The target is a bacterial toxin of the RelE/ParE family, part of a toxin-antitoxin system.

Target sequence: MKPLSFHPEIAIDIKGSYNWYEKQLEGLGKEFLYELENGFEAIQNFPNAWANYQYDFKRYILNKFPFSIIYKESNEEIFIIVVMHNSRKPNYWADRII

The binder is a nanobody, numbered sequentially rather than by an antibody scheme.

Starting sequence: EVQLVESGGGLVQPGGSLTLSCAASGFTDDPYIEAWYRQAPGKKRELVAGIILGRYEFYADSVKGRFTISRDNAKNSVYLQMNSLRAEDTAVYYCAADSDSDSSSGDFDYWGQGTLVTVSS

The predicted pose of the binder on its target:
């Protein structure tokens, strides 16, 4: 099982979304974090199971929230590049690819 | 009252190692994200490393492979193991954490006061 690694801006992605959901309903942000954790585990366990996306990345879509985890498997690791709302375009995180 | 207290800073030669500690107290819920930042004189504060849900580590490119973040749940503490230190690692290192929805921005709500790391040849 390959290790996960994360782009450092993932912290901002998660914090922004967590804060927004907690403002809507107390506890909803925690549910969002639970879904993210399940998603990270699913990606780590089955890195080839999810849909192809752009730039040779793959996309895992959360069940209860309109968010996606975008990642890429290499020989050494599974790289998580962004946690994004499903309506966002990939050009806003394209700078992370470099 | 939430408190984050850094320790472990000091003077070290290039190529040396240090371990920074961040002890957390006063949180009602465990932090879902913890991070280390650093700020060198005249520069912007920058992310060094972080840990999500006590499990998922992330690193700035400049420290990847040299620094390791870890968490001790029993002590409610976060550590930064810094190896192969370089002059450009000289900075004040801050720990940061979030555990609730108080923030209206993307910045962390809780910060320590910092610990100085000096790497000099």
């Amino acid at each position: 099982m390959k290790p996960l690694s994360f782009h450092p801006e993932i912290a901002i992605d998660i914090k922004g979304s967590y804060n927004w959901y907690e403002k809507q309903l107390e506890g909803l942000g925690k549910e969002f974090l639970y879904e993210l954790e399940n998603g990270f585990e699913a990606i780590q366990n089955f890195p080839n199971a999810w849909a192809n996306y752009q730039y040779d990345f793959k996309r895992y879509i959360l069940n209860k929230f309109p968010f996606s985890i975008i990642y890429k498997e290499s020989n050494e690791e599974i790289f998580i590049i962004v946690v994004m709302h499903n309506s966002r375009k990939p050009n806003y995180w394209a700078d992370r690819i470099i | 009252e939430v408190q984050l207290v850094e320790s472990g800073g000091g003077l070290v030669q290039p190529g040396g190692s240090l371990t920074l500690s961040c002890a957390a107290s006063g949180f009602t819920d465990d932090p879902y994200i913890e991070a280390w930042y650093r700020q060198a004189p005249g520069k912007k504060r920058e992310l060094v490393a972080g840990i999500i849900l006590g499990r998922y580590e992330f690193y700035a490119d400049s420290v990847k492979g040299r620094f390791t973040i870890s968490r001790d749940n029993a002590k409610n503490s976060v550590y930064l193991q810094m190896n192969s230190l370089r002059a450009e690692d000289t900075a004040v290192y801050y720990c940061a954490a979030d555990s609730d929805s108080d923030s209206s921005s993307g910045d962390f709500d809780y910060w320590g006061q910092g610990t100085l790391v000096t790497v000099s040849s």

The site spans the target's early strand and loop (L4, F6, P8) and two helical stretches, one carrying A11, I14, K15 and Y18, the other L33, E37, F40 and E41. The structures and binding effects described here, however plausible, are computed predictions and not measurements. Each round makes substitutions in the template, meaning the best design so far.

## Round 1: F58W + S101I

Binder F58, in CDR2, rests against target F6, P8 and A11, while S101, in CDR3, touches target E22. Does the F58W + S101I variant lose affinity for the target?

Yes, predicted affinity falls sharply, and the template stays. No reliable bound arrangement emerges, so contacts cannot explain the loss. Tryptophan may be too bulky here, but either substitution could be responsible.

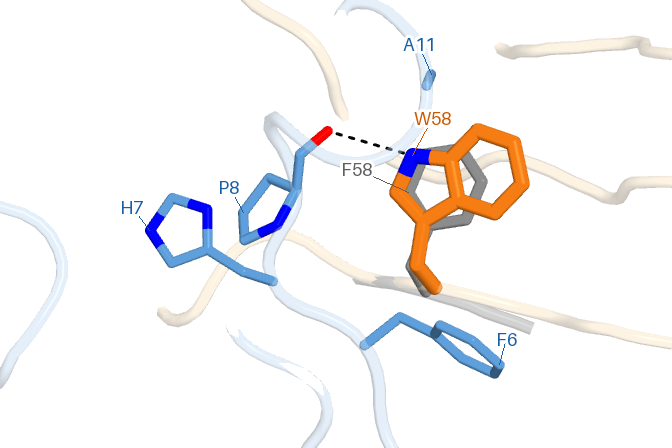
F58W beside target F6, P8 and A11, with the old side chain gray, the new one orange and target residues blue. Each close-up shows one of several predicted models, with close polar atoms joined by dashes; the text goes by what most predictions agree on, which may be fewer bonds.

## Round 2: G106P

Binder G106, in CDR3, makes a backbone hydrogen bond to target K15. Would G106P help or hurt the interaction?

Neither, really: predicted binding is similar, and the template is unchanged. Proline only grazes target I12 and K15. The hydrogen bond disappears, as do the contacts of binder I33 and F108 with K15. These may contribute little, or a stiffer loop may offset their loss.

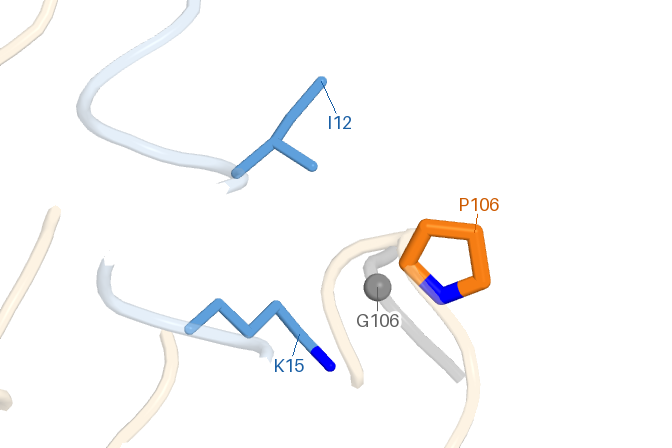
G106P near target I12 and K15.

## Round 3: I52F + Y56W

In CDR2, binder I52 touches target I14, and Y56 lies against target L4, F6, E37 and F40. Does I52F + Y56W affect how the binder binds?

It seems to: predicted binding improves, and both substitutions enter the template. F52 keeps target I14 and adds L33, L36 and F40. W56 keeps the tyrosine's partners and adds target E41, while binder S101 leaves target E22. The larger aromatic rings probably cover this mostly hydrophobic patch more fully, though their contributions cannot be separated here.

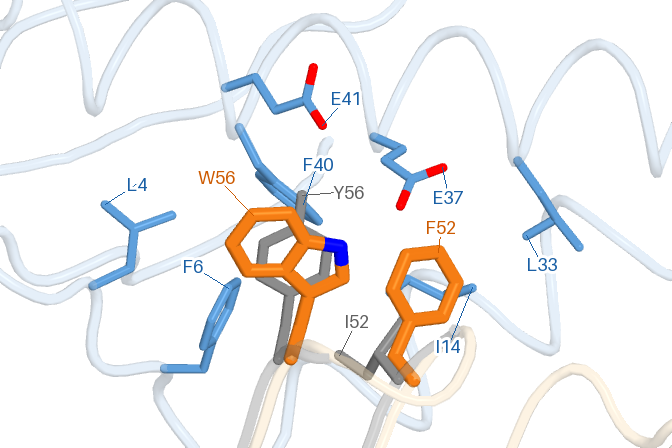
I52F + Y56W among target L4, F6, I14, L33, E37, F40 and E41.

## Round 4: D100N

Binder D100, in CDR3, hydrogen-bonds to target Y18 and sits near the similarly charged target E22. Is the D100N variant predicted to bind more strongly?

No, it appears comparable, and is not kept. Asparagine preserves the bond to Y18 and removes the charge, while binder S103 loses a backbone hydrogen bond to target N19. Relieving the repulsion seems insufficient by itself.

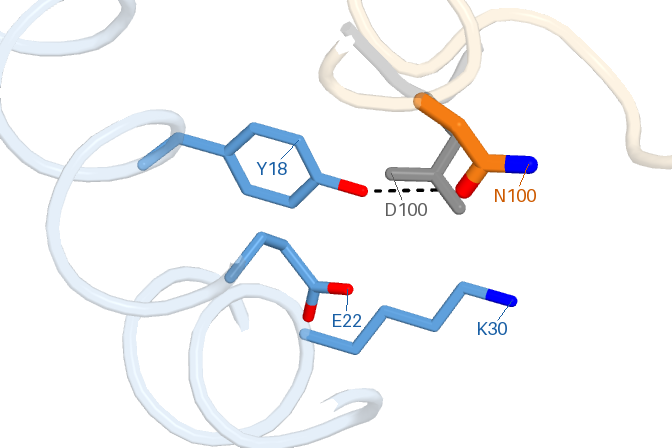
D100N with target Y18, E22 and K30.

## Round 5: F58Y + D98S

Binder F58 contacts target F6, P8 and A11, and D98, in CDR3, forms a salt bridge with target K15. Does the F58Y + D98S variant lose affinity?

No, predicted affinity is preserved, and the template stands. Y58 retains P8 and A11 but not F6, and S98 merely brushes K15. Binder F52 trades target L33 for F6 and I10, binder I33 leaves K15, and binder S103 loses its bond to target N19. The salt bridge may be dispensable, or the rearranged packing may compensate.

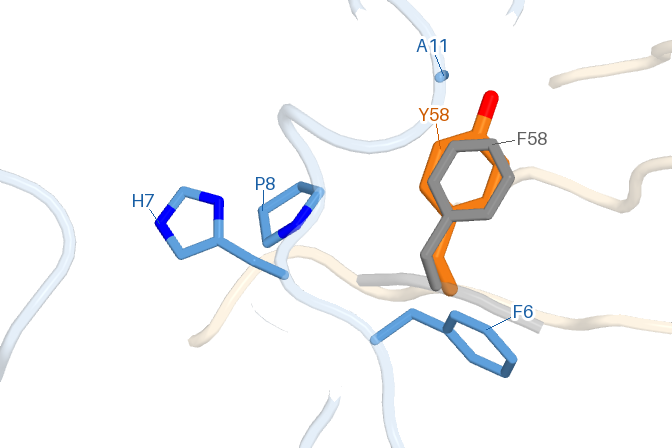
F58Y beside target F6, H7, P8 and A11.

## Round 6: F58I + Y59M

Binder F58 sits against target F6, P8 and A11, while its neighbor Y59 only skims F6 and P8. Would F58I + Y59M help or hurt?

Hurt, according to the prediction, so neither is kept. Both new residues meet the same partners as before. Among backbone hydrogen bonds, binder S105 gains one to target N19 and binder S99 loses one to target Y18. The contacts offer no clear explanation, though a flat ring at 58 may fit better than a branched chain.

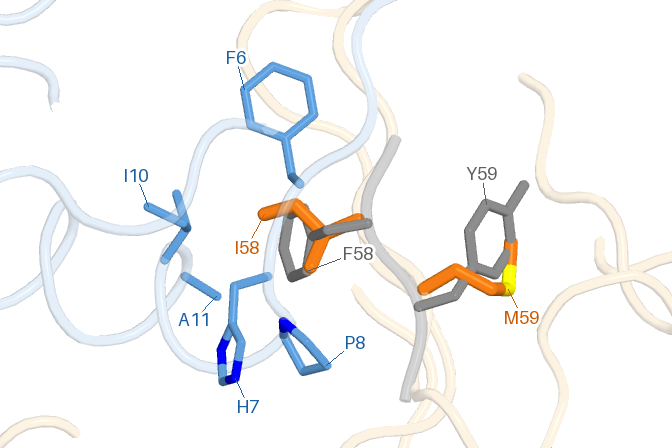
F58I + Y59M with target F6, H7, P8, I10 and A11.

## Round 7: I33P + S101D

Binder I33, in CDR1, leans on target A11 and K15, while S101 now lightly touches target K15, Y18 and N19. Does I33P + S101D affect binding?

It seems to: predicted binding weakens greatly, and the pair is dropped. The binder cannot be placed with confidence, so any reason is tentative. Proline could distort the CDR1 backbone, and aspartate adds negative charge to an already acidic CDR3.

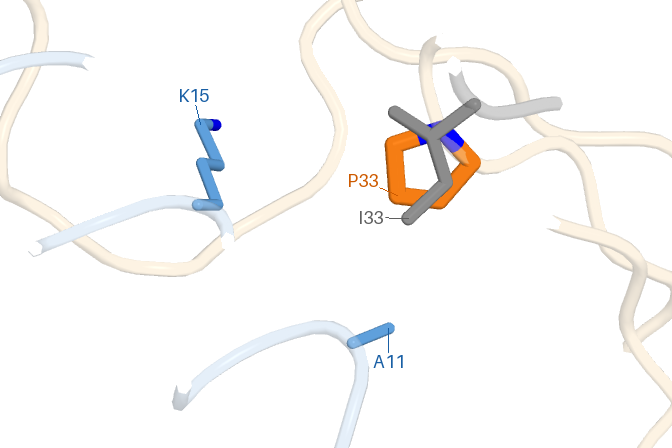
I33P near target A11 and K15.

## Round 8: D107K

Binder D107, in CDR3, has a backbone hydrogen bond to target K15. Is the D107K variant predicted to bind more strongly?

No, it appears to bind more weakly, so D107 stays. Lysine retains that bond, but binder S99 loses its backbone bond to target Y18. A positive charge near K15 may be repelled and unsettle the loop.

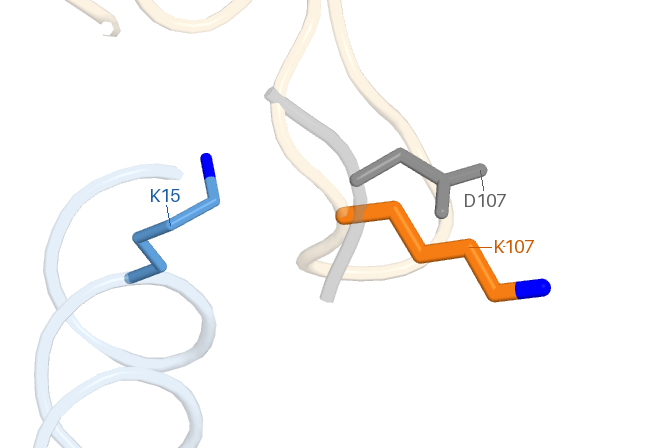
D107K beside target K15.

## Round 9: E57T + F58Y

In CDR2, binder E57 has only glancing contact with target F6, while F58 covers target F6, P8 and A11. Does the E57T + F58Y variant lose affinity?

No, it gains predicted affinity, and both substitutions join the template. The contacts are essentially unchanged and do not explain the gain. Threonine favors extended backbones and might steady this segment beside the target's strand. F58Y also appears in the neutral pair of round 5, but neither substitution is tested alone.

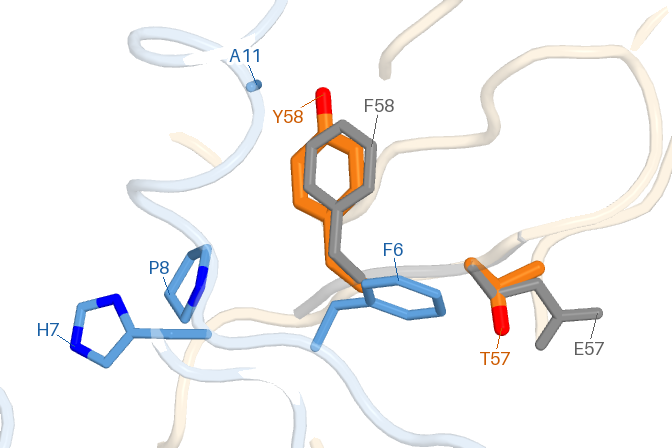
E57T + F58Y alongside target F6, H7, P8 and A11.

## Round 10: R55G + D102S

Binder R55, in CDR2, lies against target E41 and forms a salt bridge with it. D102, in CDR3, has no consistent target partner. Would R55G + D102S help or hurt?

Hurt: modelled binding is weaker, and the template is retained. Neither new residue engages the target steadily. The lost salt bridge is a likely cause, although glycine's flexibility or D102S could contribute.

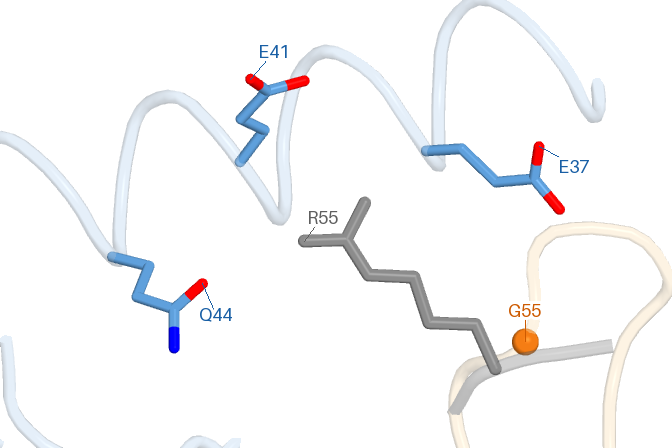
R55G near target E37, E41 and Q44.

## Round 11: D100L

In the current template, binder D100 makes only faint contact with target Y18. Does D100L affect binding?

It seems to: predicted binding improves greatly, and L100 enters the template. Leucine nestles against target K15 and Y18. Binder F52 gains target A11, and W56 gains a hydrogen bond to target E37. Meanwhile binder Y32 gives up target Y18 and L33, and I33 gives up K15. Since neutral asparagine brings no gain in round 4, the benefit probably comes from hydrophobic contact with the tyrosine ring and lysine's carbon chain, beyond simply removing charge.

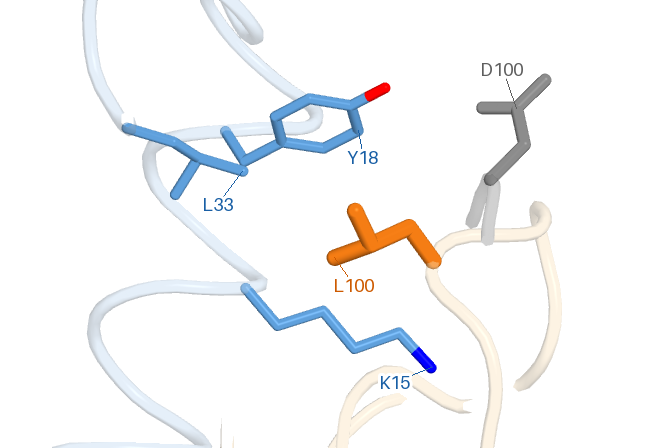
D100L with target K15, Y18 and L33.

## Round 12: L100V

Binder L100 presses against target K15 and Y18. Is the L100V variant predicted to bind more strongly?

No, it appears to bind far more weakly, and leucine stays. Valine makes no lasting target contact. Binder Y32 and I33 recover their earlier partners, while F52 and W56 lose the contacts just gained. Hydrophobicity alone seems inadequate: valine, shorter and branched closer to the backbone, probably cannot reach.

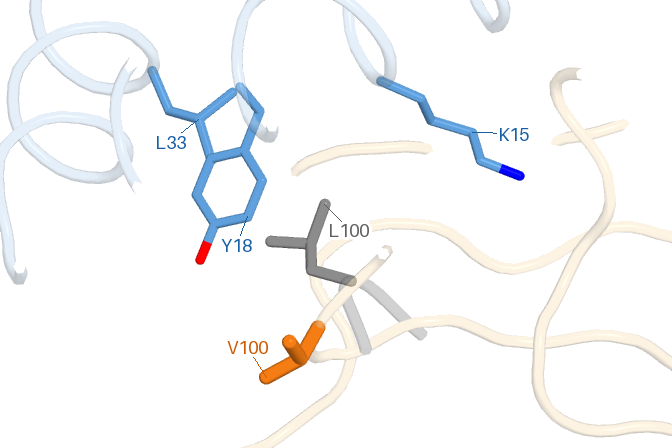
L100V with target K15, Y18 and L33.

## Round 13: F52A + D98L

Binder F52 sits among target F6, A11, I14 and F40, and D98 pairs with the charge of target K15. Does the F52A + D98L variant lose affinity?

Yes, the predicted loss is large, and the template holds. There is no trustworthy model of this complex to inspect. Alanine presumably leaves a hydrophobic space unfilled, and leucine cannot form the salt bridge, but their shares of the loss are unknown.

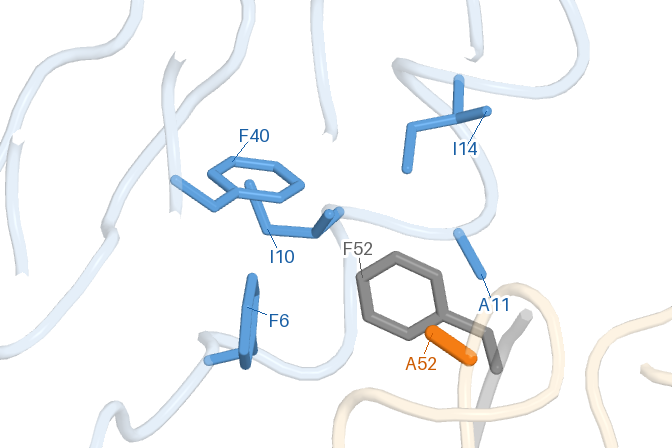
F52A among target F6, I10, A11, I14 and F40.

## Round 14: F52I + L100K

Binder F52 contacts target F6, A11, I14 and F40, while L100 contacts target K15 and Y18. Would F52I + L100K help or hurt?

Hurt, and badly, in the prediction, so neither is adopted. I52 retains only I14. K100 touches target Y18 and K30 and makes a backbone hydrogen bond to Y18. Binder D29 gains a salt bridge with K30, and Y32 regains target Y18 and L33, but target E37 loses its contact with binder L53 and its bond to W56. Poorer hydrophobic filling at either substituted position may outweigh the additions.

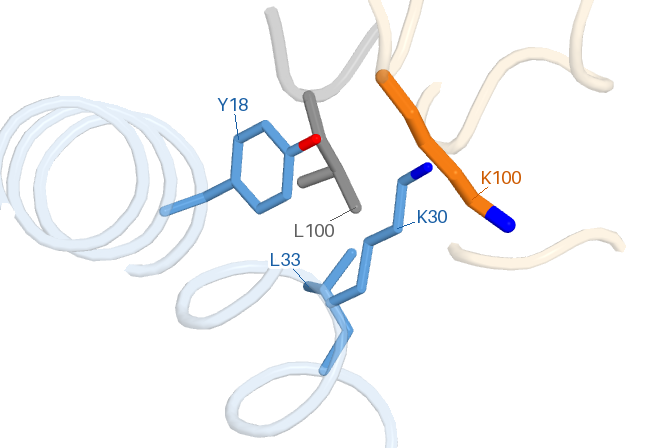
L100K near target Y18, K30 and L33, with the old binder overlaid on the new pose.

## Round 15: F52Y

The ring of binder F52 is surrounded by target F6, A11, I14 and F40. Does F52Y, which adds a hydroxyl, affect binding?

It seems to: predicted binding weakens sharply, and phenylalanine stays. Y52 keeps only I14, and binder W56 loses its hydrogen bond to target E37. This nonpolar pocket probably offers the hydroxyl neither room nor a bonding partner.

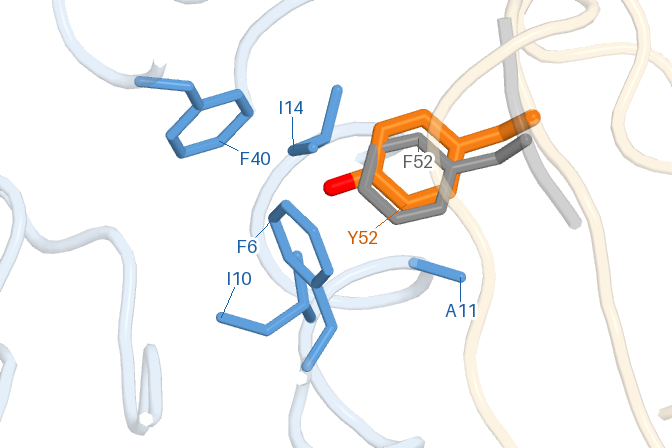
F52Y among target F6, I10, A11, I14 and F40.

## Round 16: R55N + L100Y

Binder R55 forms a salt bridge with target E41, and L100 rests on target K15 and Y18. Is the R55N + L100Y variant predicted to bind more strongly?

No, it appears to bind more weakly, and is set aside. N55 has no stable target contact. Y100 reaches target I14, K15, Y18 and L33, with a backbone hydrogen bond to N19. Binder I33 and D98 gain packing against target I12 and K15, respectively, but F52 loses target F40. The missing salt bridge, or a shift forced by the larger ring, may cost more than the added contacts provide.

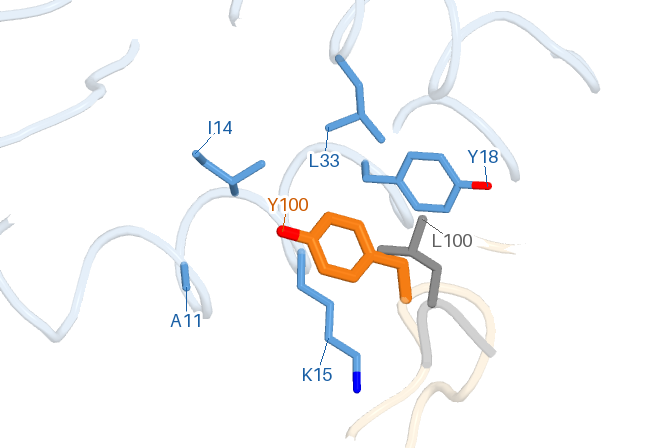
L100Y with target A11, I14, K15, Y18 and L33.

## What the target wants

The best design is the template from round 11, carrying I52F + Y56W + E57T + F58Y + D100L. It is predicted to bind far better than the start, with a confidently modelled interface.

Final sequence: EVQLVESGGGLVQPGGSLTLSCAASGFTDDPYIEAWYRQAPGKKRELVAGIFLGRWTYYADSVKGRFTISRDNAKNSVYLQMNSLRAEDTAVYYCAADSLSDSSSGDFDYWGQGTLVTVSS

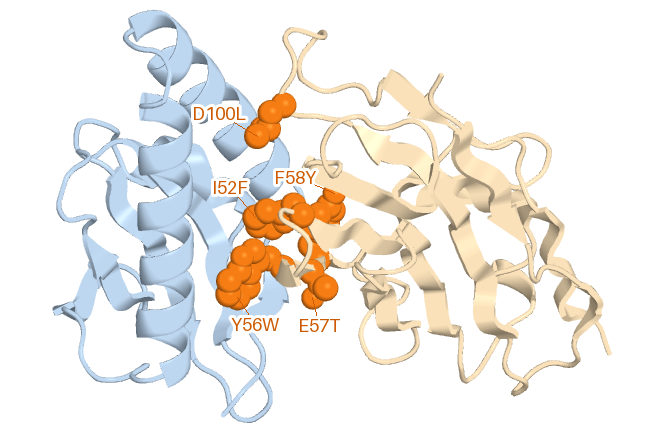
The final complex, with the target pale blue, the binder pale orange and side chains that differ from the start as orange spheres.

The predictions most clearly favor closely fitted hydrophobic side chains at binder positions 52 and 100: phenylalanine among target F6, A11, I14 and F40, and leucine against target K15 and Y18.

With support only from paired substitutions, they also favor W56 over target L4, F6 and F40, a positive R55 opposite target E41, and T57 with Y58 along target F6 and P8, where T57 bonds backbone to backbone with F6. Binder Y32, I33 and D98 remain around target A11 and K15, although the D98 salt bridge may be replaceable.

The predictions disfavor tyrosine at 52, valine at 100 and lysine at 107. Less certainly, they argue against shrinking residue 52, removing R55, or placing proline at 33 or tryptophan or isoleucine at 58. Fit and chemistry appear to matter more than simply adding contacts.